# Exploring a minibinder's interface with a VWFA domain

The target is a VWFA domain-containing protein from Euteleosteomorpha, possibly just one domain of it: MGRFPVWIFLLHLSLSHRSVAAQAEACRTMVQADIVFLLDESWTVGQTSFPKAKDFISAIMSAFQDNVIGIDGVRFGVTVFGDIPRMQVALTDYSSLQDVLRAVRDLPYEGGSRRTGQALKFLVDSVFSPAISRDFAPKIAILITNGRSEDPVDPAARAVADNGITLFAVGVREADEQS

The starting design is a 65-residue minibinder: MVELDEEANYLLFDIAMEIYDHAKKTGDPKRKEAAKKRYKATKKFILENYKNGEPVPGLEFPDLD

Predicted complex (target, then binder):
């Protein structure tokens, strides 16, 4: 007759459940952040500067190579804007840095006007929509642009701040503009 | 290429500080410690990738609480 009653069998099942709980606790100690790039693709950026802006984005993202990427860690998004904003990488799209970097390398340059205000509104309404947002993680947006907006910015910038999104701006040089 | 390297490093510093400031405001010591580790990783990345370890002009790395 065995000396191991049914209680010991239930304990072994409990140990399997503890493994899942340990993973959940480890996730709480990782850095979690949502980082979105708003990339100006207007014609005034130019064929030379747009690839440099993509290289800039890739350099920033590569600094996070030692982090978990995806739902339990750092999430990246990329929205391009010209006439309208276009979400090219959603915060929920990828769980590997390699895949995000490939998506950045493959971004097309489609031109258009520079409507920064609409891009900022889209950031609030669509990129950081309530279904996607993580309140426990900082929301960081990096605006990459080479000039003044063709539409009003101030109301959208206030909406960004009111929604707890920290906005940084980075300039792209307009080498050809005055020629 | 050189202009983007300097701006990239300044932005990386600003991102690391924002992650730390956010974690500090939560009052969660585990998130604060994770953010400090992120800051140290960012510092290491900047120092290793800028002109073979040369200091970035105008960029200093304060000790975090």
């Amino acid at each position: 007759m065995g000396r191991f009653p049914v209680w010991i069998f239930l304990l072994h099942l409990s140990l399997s459940h503890r493994s899942v709980a340990a993973q959940a606790e480890a996730c709480r100690t990782m850095v979690q952040a949502d980082i979105v790039f708003l990339l100006d693709e207007s014609w005034t950026v130019g064929q030379t500067s747009f690839p440099k802006a993509k290289d800039f984005i890739s350099a920033i993202m590569s600094a996070f190579q030692d982090n978990v990427i995806g739902i339990d860690g750092v999430r990246f998004g990329v929205t391009v804007f010209g006439d309208i904003p276009r979400m090219q990488v959603a915060l929920t799209d990828y769980s590997s840095l390699q895949d995000v970097l490939r998506a950045v390398r493959d971004l097309p340059y489609e031109g258009g006007s520079r409507r920064t205000g609409q891009a900022l509104k889209f950031l609030v309404d669509s990129v950081f929509s309530p279904a996607i947002s993580r309140d426990f993680a900082p929301k960081i947006a990096i605006l990459i642009t080479n000039g003044r907006s063709e539409d009003p910015v101030d109301p959208a910038a206030r909406a960004v701040a009111d929604n707890g999104i920290t906005l940084f701006a980075v300039g792209v040089r307009e080498a050809d503009e005055q020629s | 290429m050189v202009e983007l390297d300097e701006e990239a490093n300044y932005l990386l510093f600003d991102i690391a500080m924002e992650i730390y400031d956010h974690a500090k405001k939560t009052g969660d010591p585990k998130r604060k410690e994770a953010a400090k580790k992120r800051y140290k990783a960012t510092k290491k990345f900047i120092l290793e990738n800028y002109k073979n370890g040369e200091p970035v002009p105008g960029l200093e790395f304060p000790d975090l609480d």

The site is largely hydrophobic, combining helical target residues F56, I60, A63 and F64 with strand residues I140, I142 and F168. The binder's first helix lies across this surface, while its second reaches target loop residues V31, Q32, N67 and F136.

All structures and binding effects here are computed, and would need experiments to confirm them. Each candidate is built on the running best, initially the starting design, and compared with it.

## What does L12K/I15A do?

Computed binding goes down sharply. In the binder's first helix, K12 still meets target I60 and A63, but A15 nearly loses target I140, and the pose shifts. Placing a charge against hydrophobic residues and shrinking a nearby hydrophobic side chain could both be costly.

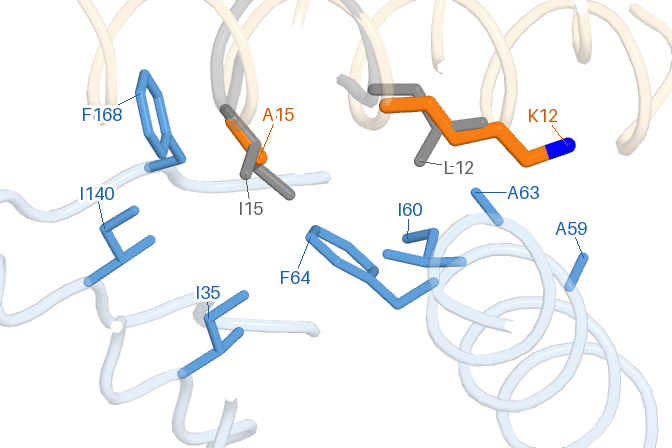
L12K/I15A near target I60, A63 and I140, with old side chains gray, new ones orange and target residues blue. In every panel, a dashed line is a polar contact in that particular model; the text goes by what most predictions agree on, which may be fewer bonds.

## Does D5S/D63E make a difference?

The prediction is essentially unchanged, although the pose shifts. Neither binder loop position had a steady partner before. S5 now grazes target F56 and E63 stays unengaged, so these side chains add little to the interface.

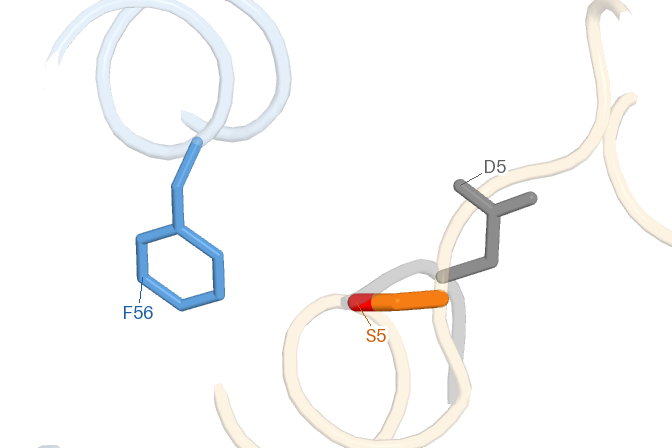
D5S beside target F56, with the old binder overlaid on the new pose.

## How does E18Q/H22W fare?

This candidate comes out level in the prediction. Binder Q18 keeps glutamate's contact with target I140 and its hydrogen bond to target T166, suggesting that the charge is dispensable. The larger ring of binder W22 rests on target A137 and P138, as histidine did.

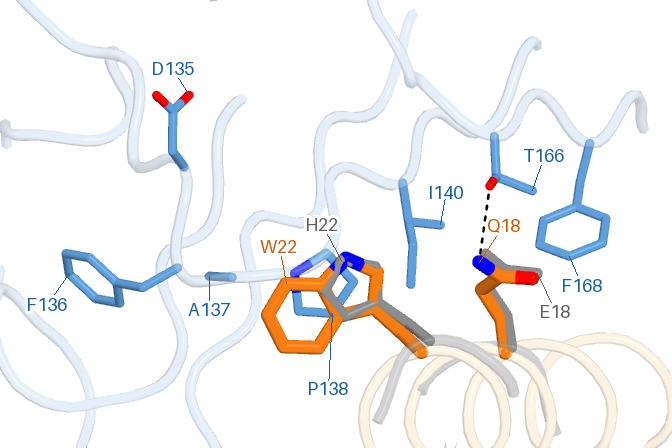
E18Q/H22W with target A137, P138, I140 and T166.

## What follows from E7A/L12V?

The predicted effect is negative. Binder position 7 touches the target only lightly before and after, while V12 retains target I60 and A63 in a shifted pose. Valine is shorter than leucine and less suited to a helix, which may matter, but its effect cannot be separated from E7A.

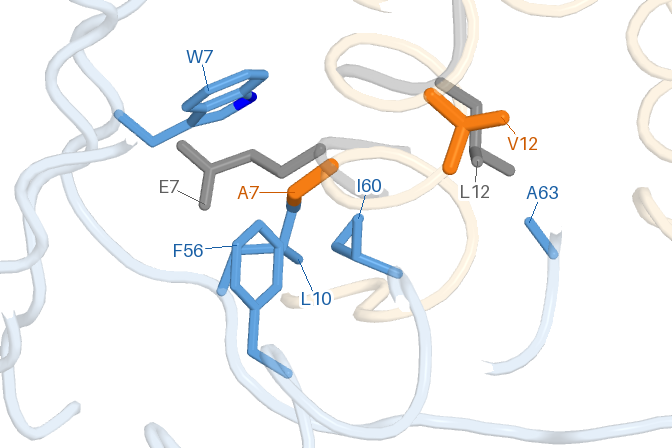
E7A/L12V near target L10, F56, I60 and A63, with the old binder overlaid on the new pose.

## Where does L4K/A8E land?

It roughly ties the running best by the score. Binder K4 brushes target K52 from a previously unengaged loop position. Binder E8 lies against target F56 just as alanine did, so position 8 appears to have room for a longer, charged side chain.

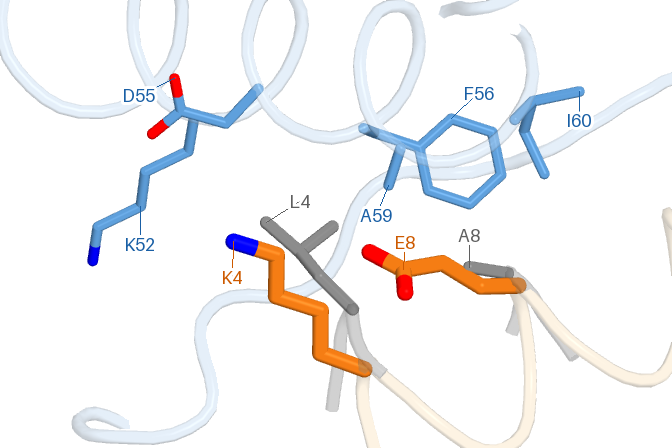
L4K/A8E near target K52 and F56.

## What happens with D5S/R31K/D63E?

Computed binding holds steady. Alongside the two loop substitutions, K31 in the binder's second helix gives up arginine's hydrogen bond to target Q32 and its packing against target F136. A new hydrogen bond to the F136 backbone may compensate.

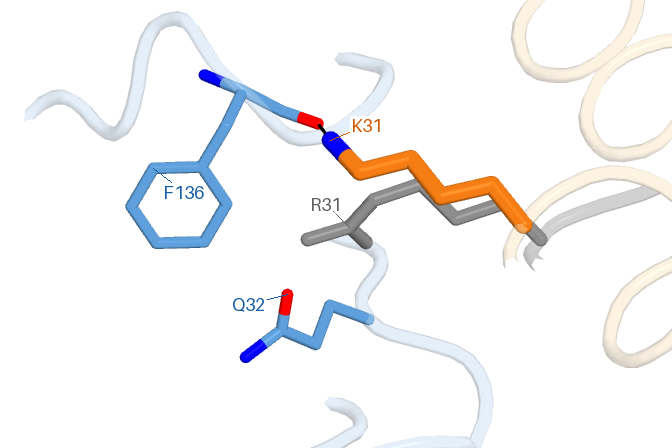
R31K with target Q32 and F136.

## How does the complex respond to L11A/E18I?

The predicted effect is neutral. Binder A11 keeps target F56 and F168 but no longer reaches I60 or I142. Binder I18 loses the hydrogen bond to target T166 and adds contact with target F168, as does binder I15. New hydrophobic packing may offset what is lost.

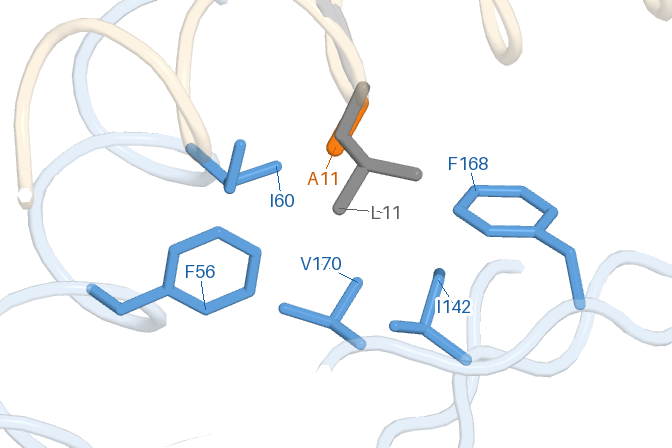
L11A among target F56, I60, I142 and F168.

## What comes of D14Q/R38F/F45L?

The prediction hardly moves. Binder Q14 stays on target F168, while L45 loses most of phenylalanine's contact with target S62 and A63. Binder F38 still lies against target V31 and F64 but cannot make arginine's hydrogen bonds, which appear dispensable in this combination.

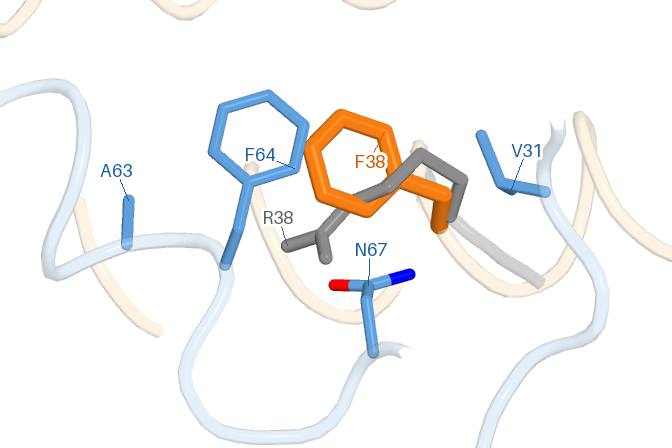
R38F with target V31, A63, F64 and N67.

## Does A8E/L11Q change the picture?

Computed binding stays about the same. Binder E8 reaches target A59 as well as F56, and Q11 keeps leucine's target partners F56, I60, I142 and F168. Despite their polar tips, both side chains have methylene groups that may supply enough packing.

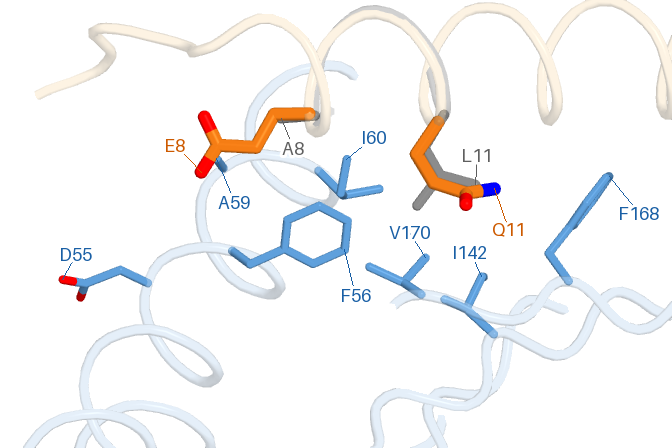
A8E/L11Q against target F56, A59, I60, I142 and F168.

## What about Y10H/R31K/K40E?

By the score, this is a draw. Binder positions 10 and 40 have no lasting target contact in either form. Binder K31 again exchanges arginine's contacts for a hydrogen bond to the backbone of target F136.

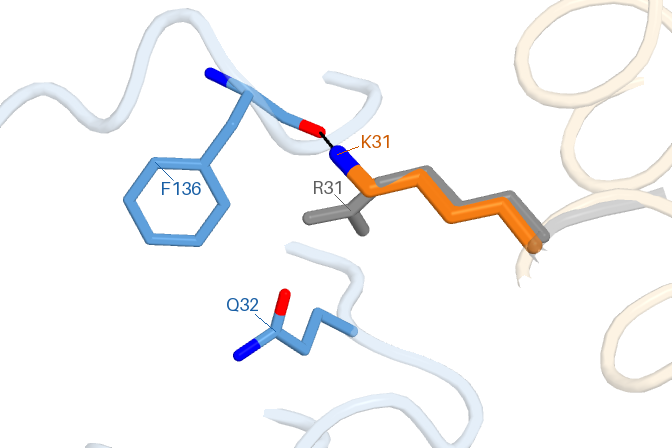
R31K beside target Q32 and F136.

## How does A8F/R38K compare?

It comes out ahead in the prediction and becomes the running best. Binder F8 extends beyond target F56 to A59 and I60. Binder K38 preserves arginine's packing on target V31 and F64 and its hydrogen bonds to target N67 and the A63 backbone, while adding packing against N67.

Elsewhere, binder I19 and H22 gain contacts with target P138 and F136 respectively, while binder I15 leaves target I140 and binder F45 leaves target S62 and A63. Either substitution could be responsible for the net gain.

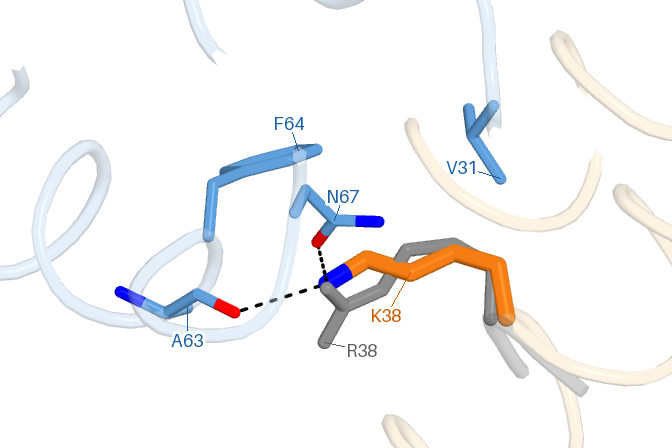
R38K with target V31, A63, F64 and N67.

## What is the effect of I15G/R31M?

This candidate is far inferior by the score. Previously, binder I15 touched target I142, and binder R31 engaged target Q32 and F136. No reliable pose emerges, so new contacts cannot explain the result. Glycine plausibly removes hydrophobic bulk and loosens the helix, while methionine cannot reproduce arginine's hydrogen bond.

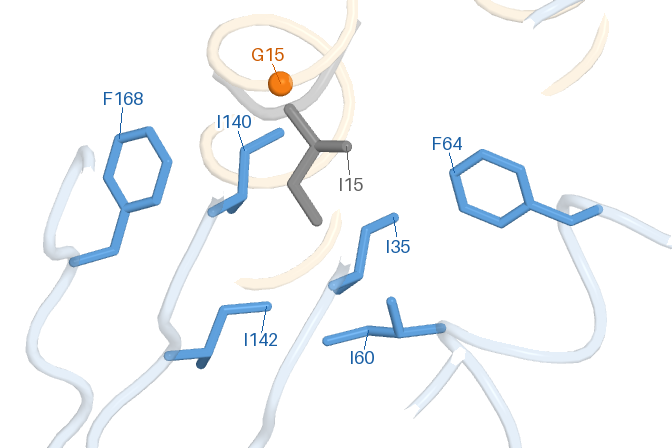
The site of I15G, with target I140, I142 and F168.

## Where does D5S/F8A/N9S lead?

It is predicted to stabilize the complex and becomes the running best, carrying K38 forward. Binder position 8 returns to alanine and touches only target F56, which S5 also grazes. Binder position 9 remains off the interface.

In the second helix, binder K30 gains a salt bridge to target E25, and binder F45 recovers target S62 and A63. The benefit may come from how the whole binder sits. The F8 ring is evidently unnecessary here, though no substitution can take sole credit.

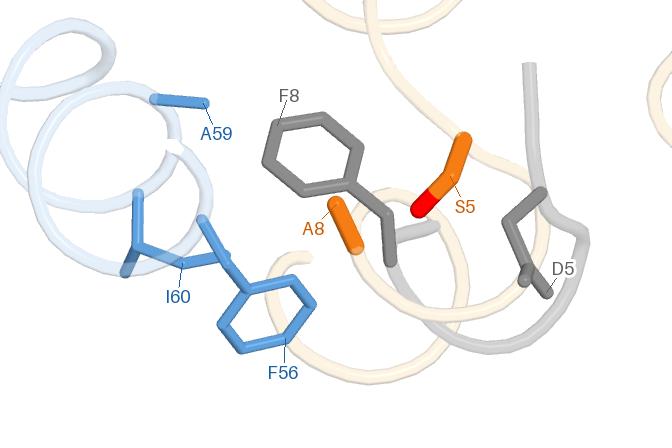
D5S/F8A near target F56, A59 and I60.

## What does E18I/H22Y/K30E bring?

The net predicted effect is negligible. Binder I18 trades its hydrogen bond for broader packing, and Y22 donates a hydrogen bond to the backbone of target D135. Binder E30 replaces the salt bridge with a like charge near target E25, and binder R31 loses its contacts. Gains and losses may cancel.

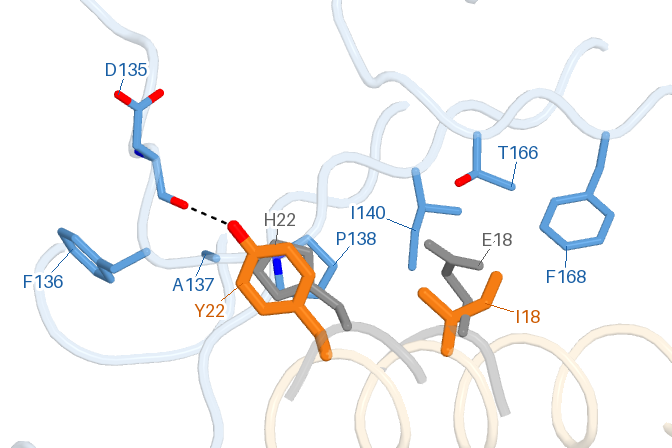
E18I/H22Y with target D135, P138, I140 and T166.

## Does E18D/H22F matter?

It finishes even with the running best in the prediction. Though shorter, binder D18 still hydrogen-bonds to target T166. Binder F22 covers target F136 as well as A137 and P138, suggesting that this loop accepts various rings.

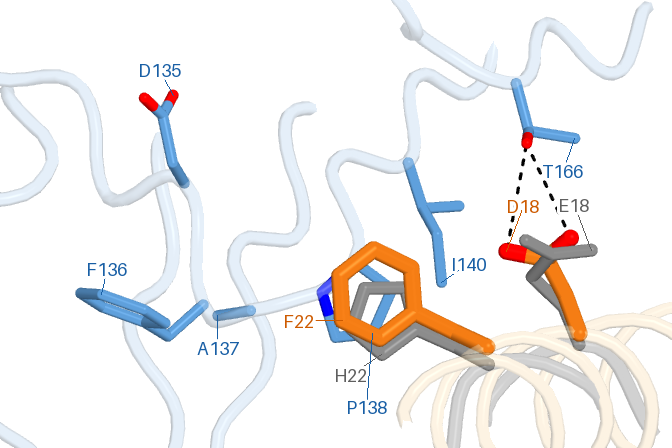
E18D/H22F near target F136, A137, P138 and T166.

## How does L12M/D14V/K38Q turn out?

Computed binding goes down. Binder M12 adds target A59 to leucine's contacts, and V14 stays on target F168. Binder Q38 keeps the hydrogen bond to target N67 but loses packing there and the bond to the A63 backbone. The salt bridge from binder K30 to target E25 also disappears. These losses may contribute, although the earlier F38 candidate lacked that backbone bond without a net penalty.

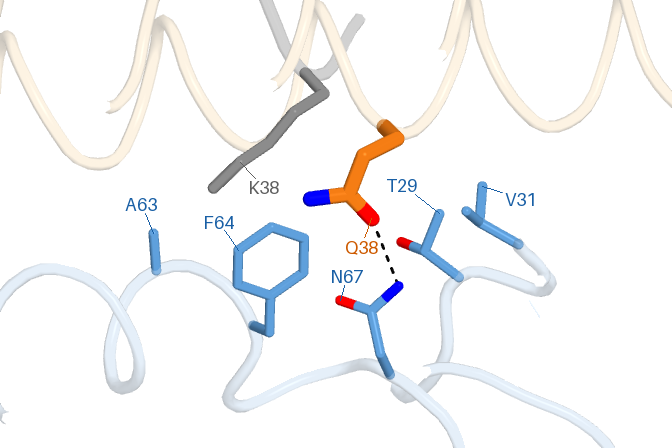
K38Q with target V31, A63, F64 and N67.

## What changes with E7K/K30R?

Predicted binding is much the same. Binder K7 leaves target F56, V170 and a backbone hydrogen bond with G171 to lie against target E174. Binder R30 preserves the salt bridge to target E25 but approaches the positively charged target R28, where repulsion may offset added packing.

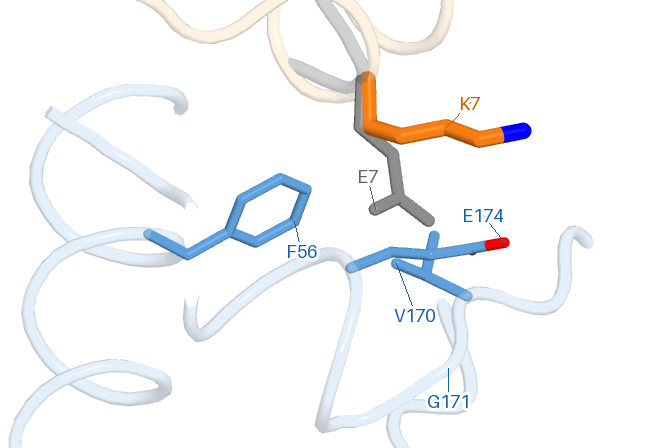
E7K near target F56, V170, G171 and E174.

## How does D14P/I19L perform?

The pair is predicted to destabilize the complex. Binder P14 still touches target F168, but proline lacks the backbone NH that a helix uses for hydrogen bonding. Binder L19 moves from target V31 and A33 to P138. Helix strain, altered packing or both could be responsible.

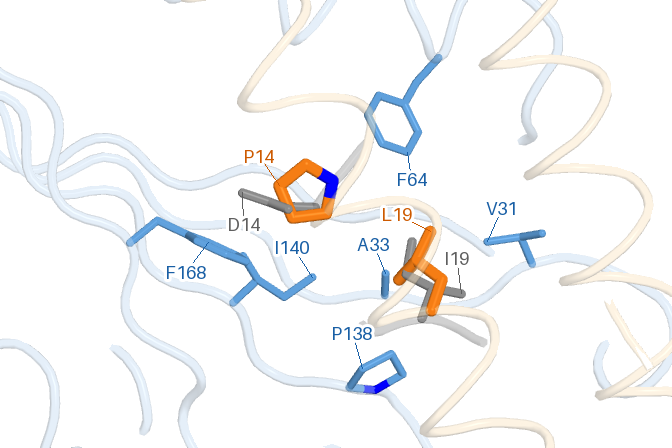
D14P/I19L with target V31, A33, P138 and F168.

## D5S/N9S/R38K and what this target wants

The overall best design carries D5S/N9S/R38K. It comes out far ahead of the start in the prediction, with a confidently modelled interface.

Its sequence is: MVELSEEASYLLFDIAMEIYDHAKKTGDPKRKEAAKKKYKATKKFILENYKNGEPVPGLEFPDLD

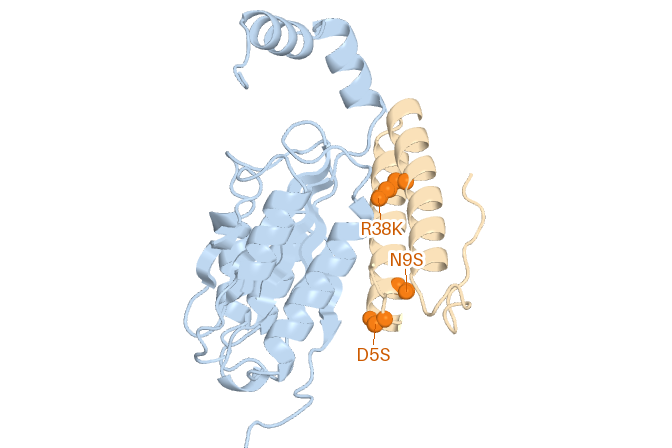
The final complex, with the target pale blue, the binder pale orange and the D5S/N9S/R38K side chains as orange spheres.

The predictions favor an intact first helix with substantial hydrophobic side chains: binder L12 against target I60 and A63, binder I15 near target I140, and binder I19 against target V31 and A33. Neighboring binder positions appear more forgiving. Alanine suffices at 8, position 11 tolerates alanine or glutamine in the combinations tried, 18 accepts polar or hydrophobic side chains, and 22 accepts several aromatic rings.

On the second helix, the favored design uses lysines whose long stems pack while their tips make polar contacts: binder K38 with target N67 and the A63 backbone, and binder K30 with target E25. Binder R31 and F45 extend the interface, though each can be replaced in some combinations.

The predictions argue against shrinking binder position 15, replacing L12 with lysine or valine, or putting glycine or proline into the first helix, and they also disfavor L12M/D14V/K38Q. Because these substitutions all came in groups, each position's role remains an inference.